# Tuning a minibinder against an Actinomycetota oxidoreductase domain

A tyrosine projects from one of the target's helices, with a cysteine and several methionines nearby. It marks a broad site on a GFO/IDH/MocA-like oxidoreductase domain-containing protein from Actinomycetota, here paired with a 63-residue minibinder. Every structure and every verdict on binding below comes from a computed model of the interface, not from measurement.

Target sequence: MNRAQGHAVFAYNNTDPQNIRNIAELGGGALMDIGCYPINVARMMFDAEPSDVHASIRRHPDFGTDVLTSAILDFDGRHATLTCSTQLEPDQRVHLLGTEGRLLVEIPFNIPPDQPTRILHTAGGTPPTAPRTEVIEVPAANQYRIQGELFSRAIRDGSPVPTPPDDALANMSVIERIFAIGDR

Starting binder: MEEEEEEIEKLEKVSKEILKIIGKVLGSDPDEEELEEKIPALIEILFNLFDIFFANFFIFKNS

The tyrosine is target Y37, which meets the binder where a loop enters helix 3. Binder helix 1 runs from around target R145 across several strands, and helix 2 passes target V41 and M44. Edits always refer to the binder, and each variant is compared with the reference, the best design up to that point.

## 1. S28Q + I45F

S28Q + I45F scores level with the reference and is not kept. In helix 2, F45 retains the isoleucine's contacts with target V41 and M44, trading N40 for V105 and P108. Loop residue Q28 only grazes the target. The binder also shifts, and its I52 leaves target Y37 and N40, so gains and losses may cancel.

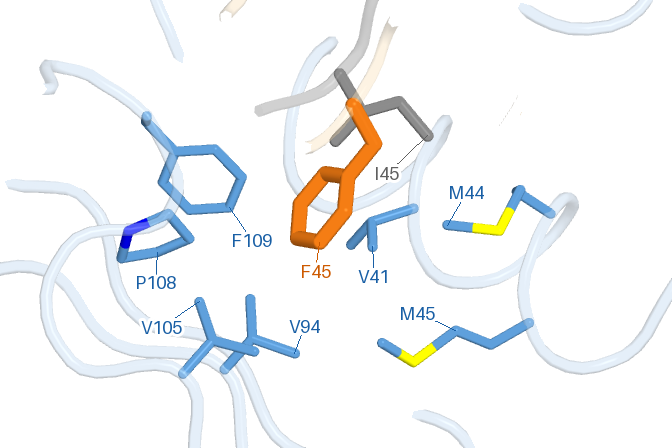
Binder I45F beside target V41, M44, V105 and P108, with the old side chain gray, the new one orange and target residues blue. These views use one predicted model apiece and draw its polar contacts as dashes; the discussion ignores those that don't recur across predictions.

## 2. E7Y + L26V

E7Y + L26V is expected to reduce affinity. Both edits lie in helix 1. Y7 hydrogen-bonds to the backbone of target A140 and A141 but gives up the glutamate's salt bridge to target R145. The shorter V26 still touches target F46 and L96 and adds A4. These contacts do not single out a cause.

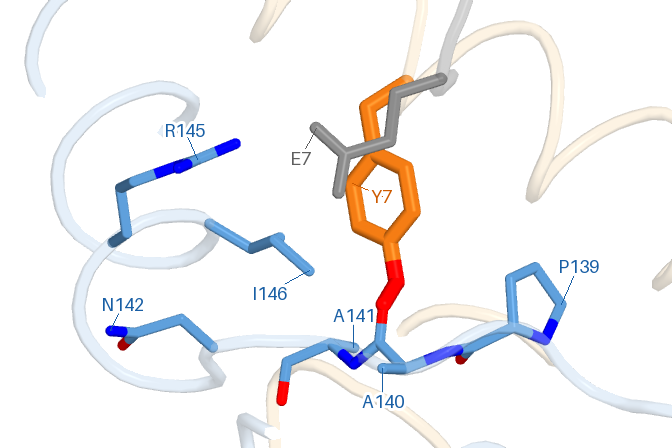
Binder E7Y near target A140, A141, R145 and I146.

## 3. E12I + P40A

With E12I + P40A, predicted affinity is essentially unchanged, and the reference stays. In helix 1, I12 rests against target R153 where glutamate formed a salt bridge, suggesting that this charge pair is dispensable. Helix 2 position 40 makes only glancing contact as either residue.

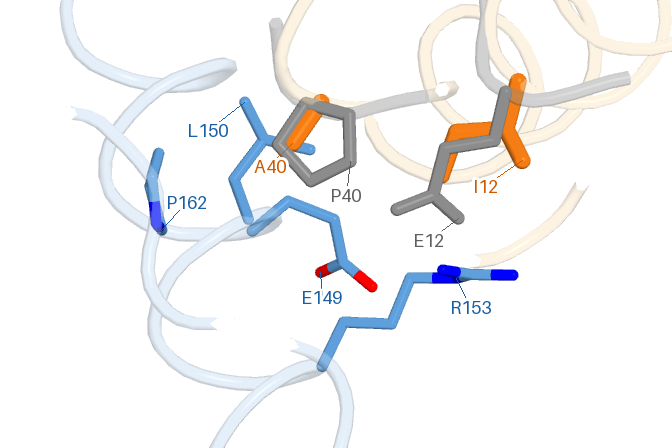
Binder E12I + P40A with target L150, R153 and P162.

## 4. E5K + L26Y + E34K

E5K + L26Y + E34K scores below the reference. The lysines look sensible: K5 removes a like-charge pairing with target E149, and K34 turns another into a salt bridge with target D47. However, binder K38 loses its own bridge to that aspartate. Y26 reaches the target's N-terminus while both it and binder V25 leave target L96, possibly a poor exchange for that hydrophobic packing.

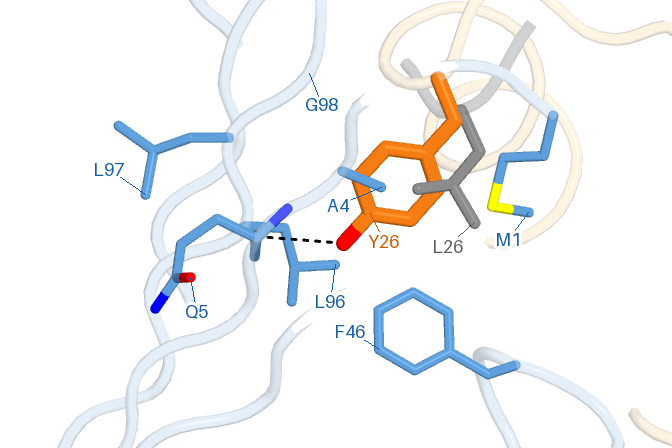
Binder L26Y among target M1, A4, Q5, F46 and L96.

## 5. I22W + L26V + I59L

Predicted affinity is lower for I22W + L26V + I59L. In helix 1, W22 adds target L103 and a hydrogen bond to the target M45 backbone, while V26 loses target F46. In helix 3, L59 abandons the isoleucine's contacts with target A168, L169 and M172, and binder N56 loses a hydrogen bond. The lost packing plausibly outweighs what tryptophan adds.

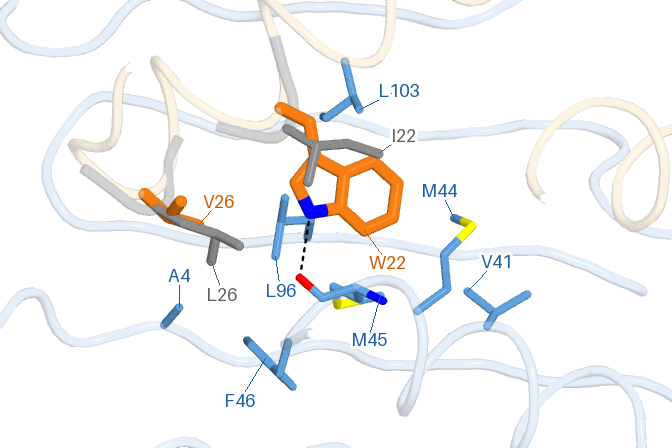
Binder L26V + I22W with target M45, F46, L96 and L103.

## 6. E7W + F47L + N56E

E7W + F47L + N56E makes no appreciable predicted difference and is set aside. W7 lies against target R145 without a salt bridge, and L47 in helix 2 trades target V138 and A141 for Q143 and I146. E56 in helix 3 loses the asparagine's hydrogen bonds. The binder repositions, and its E3 and E4 now pair with target R145, perhaps compensating.

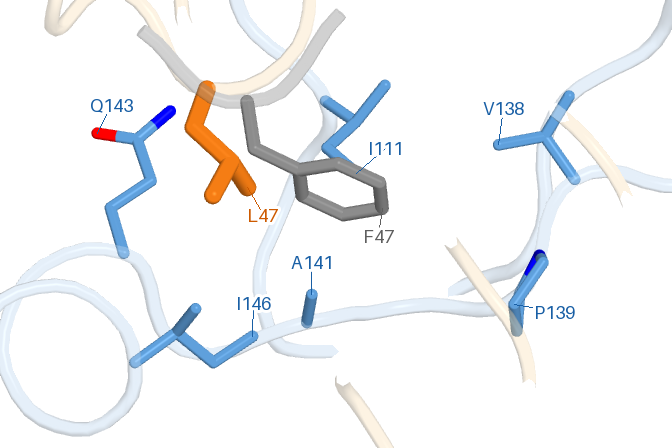
Binder F47L near target I111, V138, Q143 and I146.

## 7. I18V + F50N + F53K

I18V + F50N + F53K is expected to enhance affinity and becomes the reference. In helix 3, F53 lay against target G27, M32 and D33. K53 instead runs along target C36 and Y37 and forms a salt bridge with D33, a good use of lysine's greasy stem and charged tip.

Loop residue N50 swaps packing on target P162 for a hydrogen bond to target N40, while V18 in helix 1 keeps target I119. Better polar matching is a reasonable explanation, though no edit is tested alone.

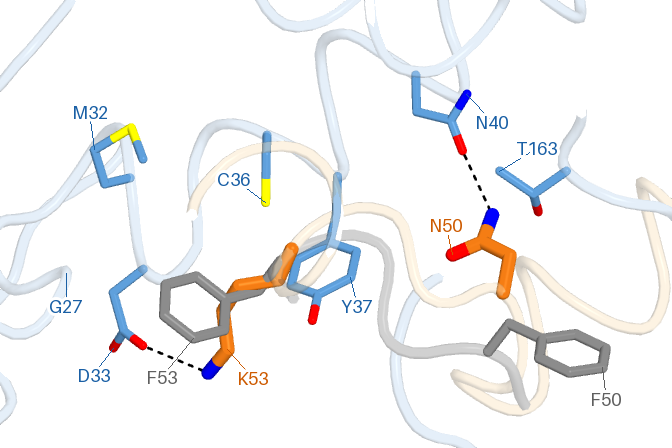
Binder F53K + F50N with target D33, C36, Y37 and N40.

## 8. I8L + I45F + F54V

I8L + I45F + F54V scores above the reference and is carried forward. In helix 1, L8 adds target I146 to the contacts with E149, L150 and R153. F45 extends from target V41 and M44 to P108 and F109, a hydrophobic patch suited to a ring. Position 54 has no lasting contact either way. I45F also appeared in the level-scoring variant 1, so any benefit may depend on its surroundings.

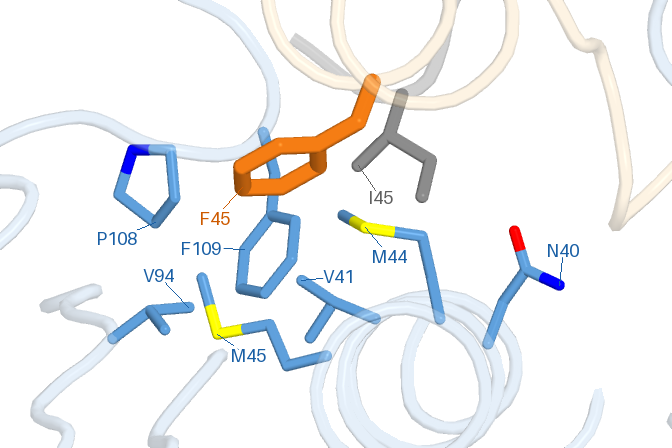
Binder I45F amid target V41, M44, P108 and F109.

## 9. S28Q + I52S + K61F

S28Q + I52S + K61F is expected to hurt binding. In helix 3, I52 sits among target Y37, N40, A168 and N171, where the small, polar serine hardly makes contact. Binder N56 also loses its hydrogen bonds to target A168 and N171. Positions 28 and 61 have little contact before or after, making I52S the likeliest cause.

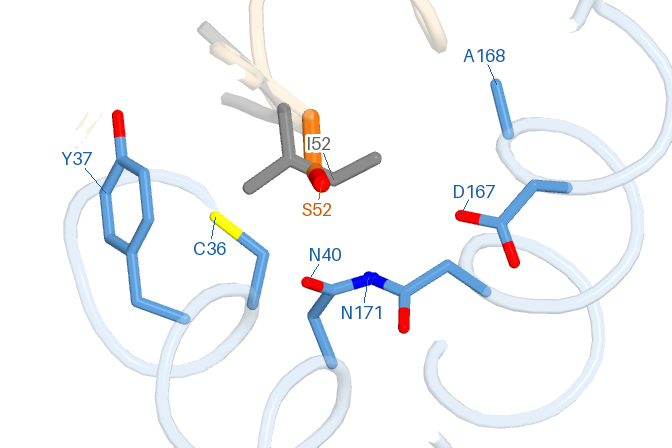
Binder I52S near target Y37, N40, A168 and N171.

## 10. D51P + I52S

For D51P + I52S, predicted affinity is lower. Loop residue P51 gains target T163, but S52 has no lasting contact, and binder L49 loses its backbone hydrogen bond to target Q147. The hydrogen bonds of binder N56 vanish again, suggesting that I52 helps seat helix 3.

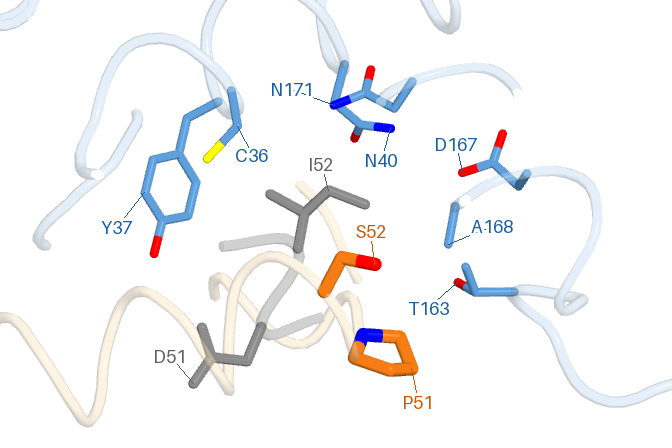
Binder I52S + D51P with target Y37, N40, T163 and N171.

## 11. N50Y + N56G

N50Y + N56G scores below the reference. Y50 keeps target T163, adds N40 and hydrogen-bonds to the target A168 backbone. G56 forfeits the asparagine's bonds to target A168 and N171 and most of its packing. Glycine also tends to destabilize helices, so it may cost more than the tyrosine supplies.

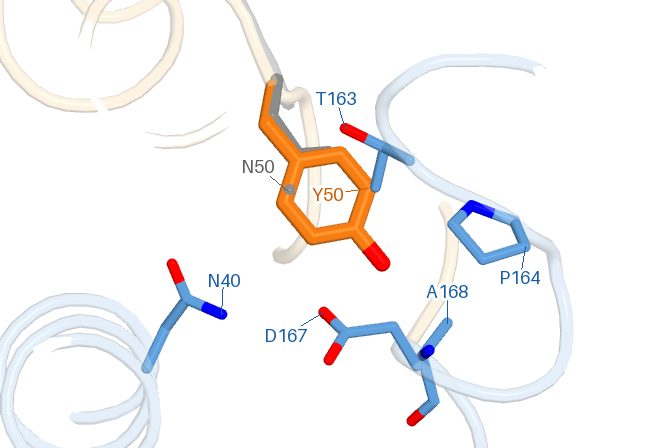
Binder N50Y beside target N40, T163 and A168.

## 12. E5R + L8F + F45Y

E5R + L8F + F45Y is expected to reduce affinity. R5 loses the salt bridge that E5 makes with target R156 in this reference, and F8 reaches nothing that leucine did not. Y45 hydrogen-bonds to the target P108 backbone but no longer packs against P108 or F109. A hydroxyl may suit this hydrophobic patch poorly, although the other edits could also be responsible.

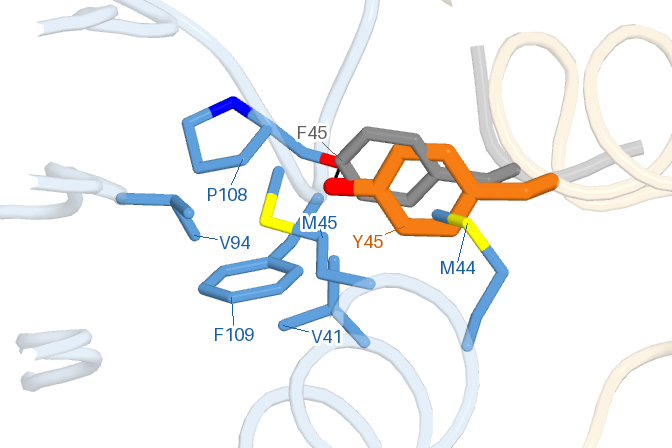
Binder F45Y among target V41, M44, P108 and F109.

## 13. L8V + L11R + E12D

L8V + L11R + E12D leaves predicted affinity about where it was and is not adopted. Along helix 1, V8 keeps only target E149, R11 keeps target I146 but loses P139, and D12 preserves the salt bridge to target R153. This stretch seems tolerant, perhaps helped by binder F47 picking up target I146.

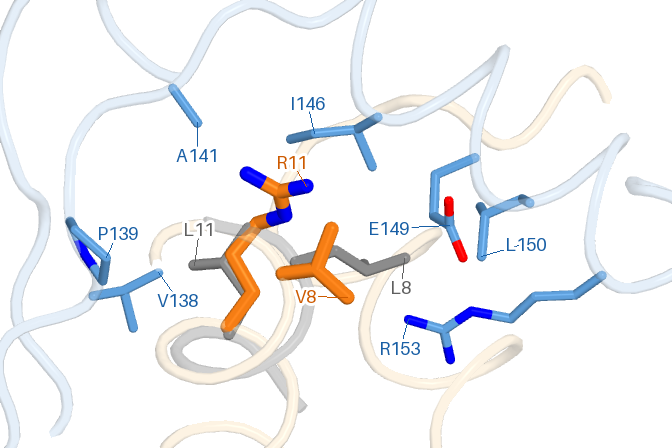
Binder L8V + L11R with target P139, I146, E149 and R153.

## 14. E44L + F47R

Predicted affinity is higher with E44L + F47R, which becomes the reference. In helix 2, L44 gives up a hydrogen bond to target T163 and puts a nonpolar side chain against target L150 and P162.

F47 rested on target V138, A140 and A141. R47 lies along target P139 and A140 and hydrogen-bonds to T117 and the backbone of P113 and Q115. Arginine offers several donors to such loop carbonyls, whereas phenylalanine has none. Binder L46 also gains a backbone hydrogen bond to target T117. Either edit, or both, could explain the gain.

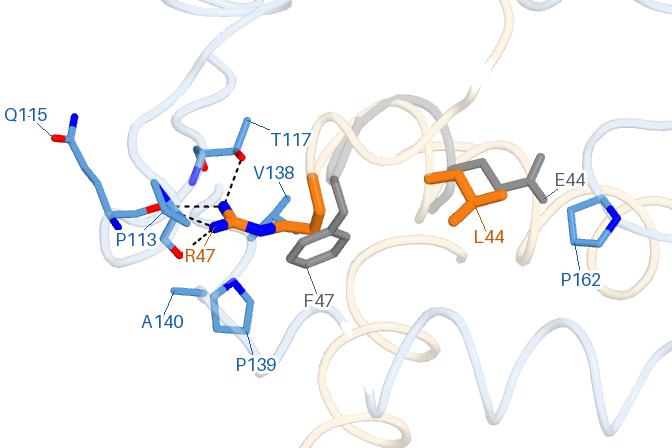
Binder F47R + E44L with target P113, Q115, T117 and P162.

## 15. E4A + N56R + F60N

E4A + N56R + F60N is expected to hurt binding. A4 still touches target R145, so the main changes are in helix 3. R56 turns from target A168 and N171 toward G27 and M32, and N60 loses the ring's packing on target M32 and M172. Binder L46 and R47 also lose their bonds to target T117, so the cost may be spread out.

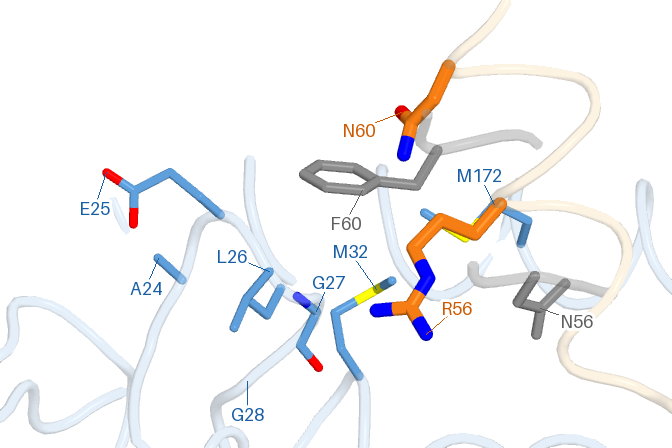
Binder N56R + F60N near target G27, M32 and M172.

## 16. E4Q + K38D + L42R

E4Q + K38D + L42R scores far below the reference. Q4 stays against target R145. In helix 2, D38 removes the salt bridge to target D47, and R42 only brushes target M44, where leucine packed. Binder L46 also loses target T117 and I119. Losing a charge pair and a hydrophobic contact together may loosen this helix.

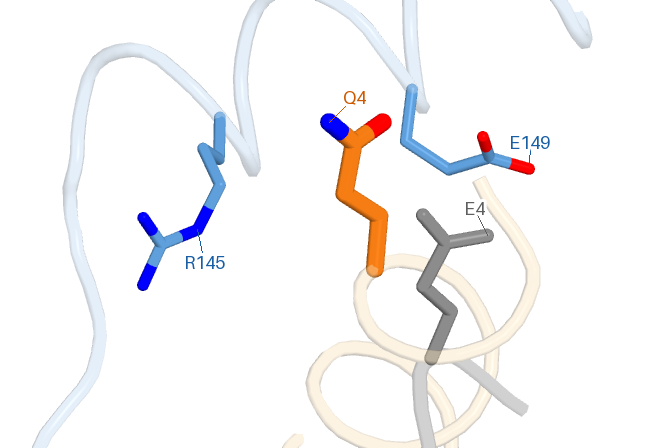
Binder E4Q with target R145 and E149.

## 17. V14Y + R47L + I59Y

With V14Y + R47L + I59Y, predicted affinity is much lower. L47 cannot make arginine's side-chain hydrogen bonds and moves toward target A141, Q143 and I146. In helix 1, Y14 adds target I136 and P139, but binder L11 and V18 lose contacts, possibly through crowding. Y59 loses target M172. Leucine at 47 was tolerated in variant 6, but there it displaced no hydrogen-bond network.

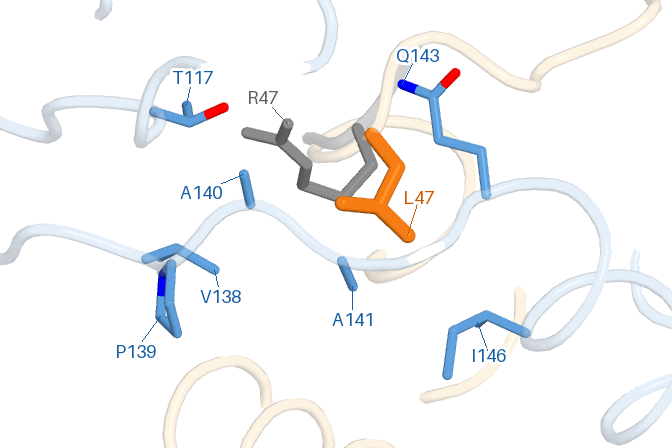
Binder R47L near target T117, A141, Q143 and I146.

## What this target wants from a binder

The best design overall is variant 14, which carries I8L + I18V + E44L + I45F + F47R + F50N + F53K + F54V. It scores far above the start, with a confidently predicted interface.

Final binder: MEEEEEELEKLEKVSKEVLKIIGKVLGSDPDEEELEEKIPALILFLRNLNDIKVANFFIFKNS

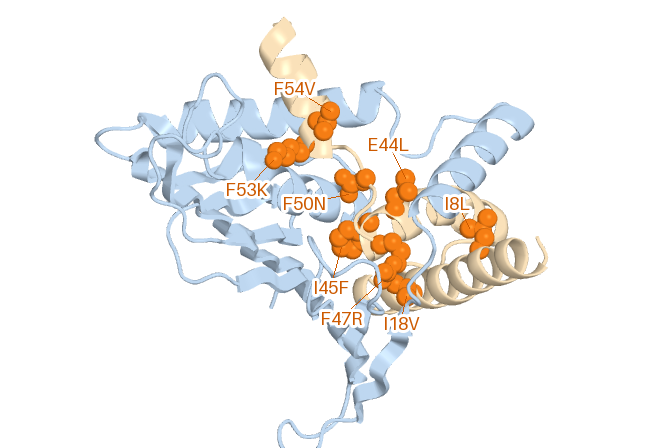
The whole final complex, with the target pale blue, the binder pale orange and side chains that differ from the start as orange spheres.

Edits always came in groups, so single-position preferences are inferences. In helix 2, the predictions favor hydrophobic L42 and L44 against target M44, L150 and P162, and a nonpolar ring at 45 reaching target P108 and F109. They favor polar groups that have partners: binder K38 at target D47, and binder R47 at target T117 and the adjoining loop backbone.

In helix 3, they favor binder I52 and K53 around target Y37, with the lysine reaching target D33. Binder N56 supplies hydrogen bonds to target A168 and N171, although a repositioned binder managed without them. Hydrophobic I59 and F60 cover target M172. Helix 1 appears tolerant around positions 8 to 12, but every variant replacing binder L26, beside target F46 and L96, scores lower.

The predictions argue against shrinking binder position 52, putting polar residues on the hydrophobic contacts at 42, 45 and 60, reversing the charge at 38, or adding bulky aromatics merely to touch more of the target.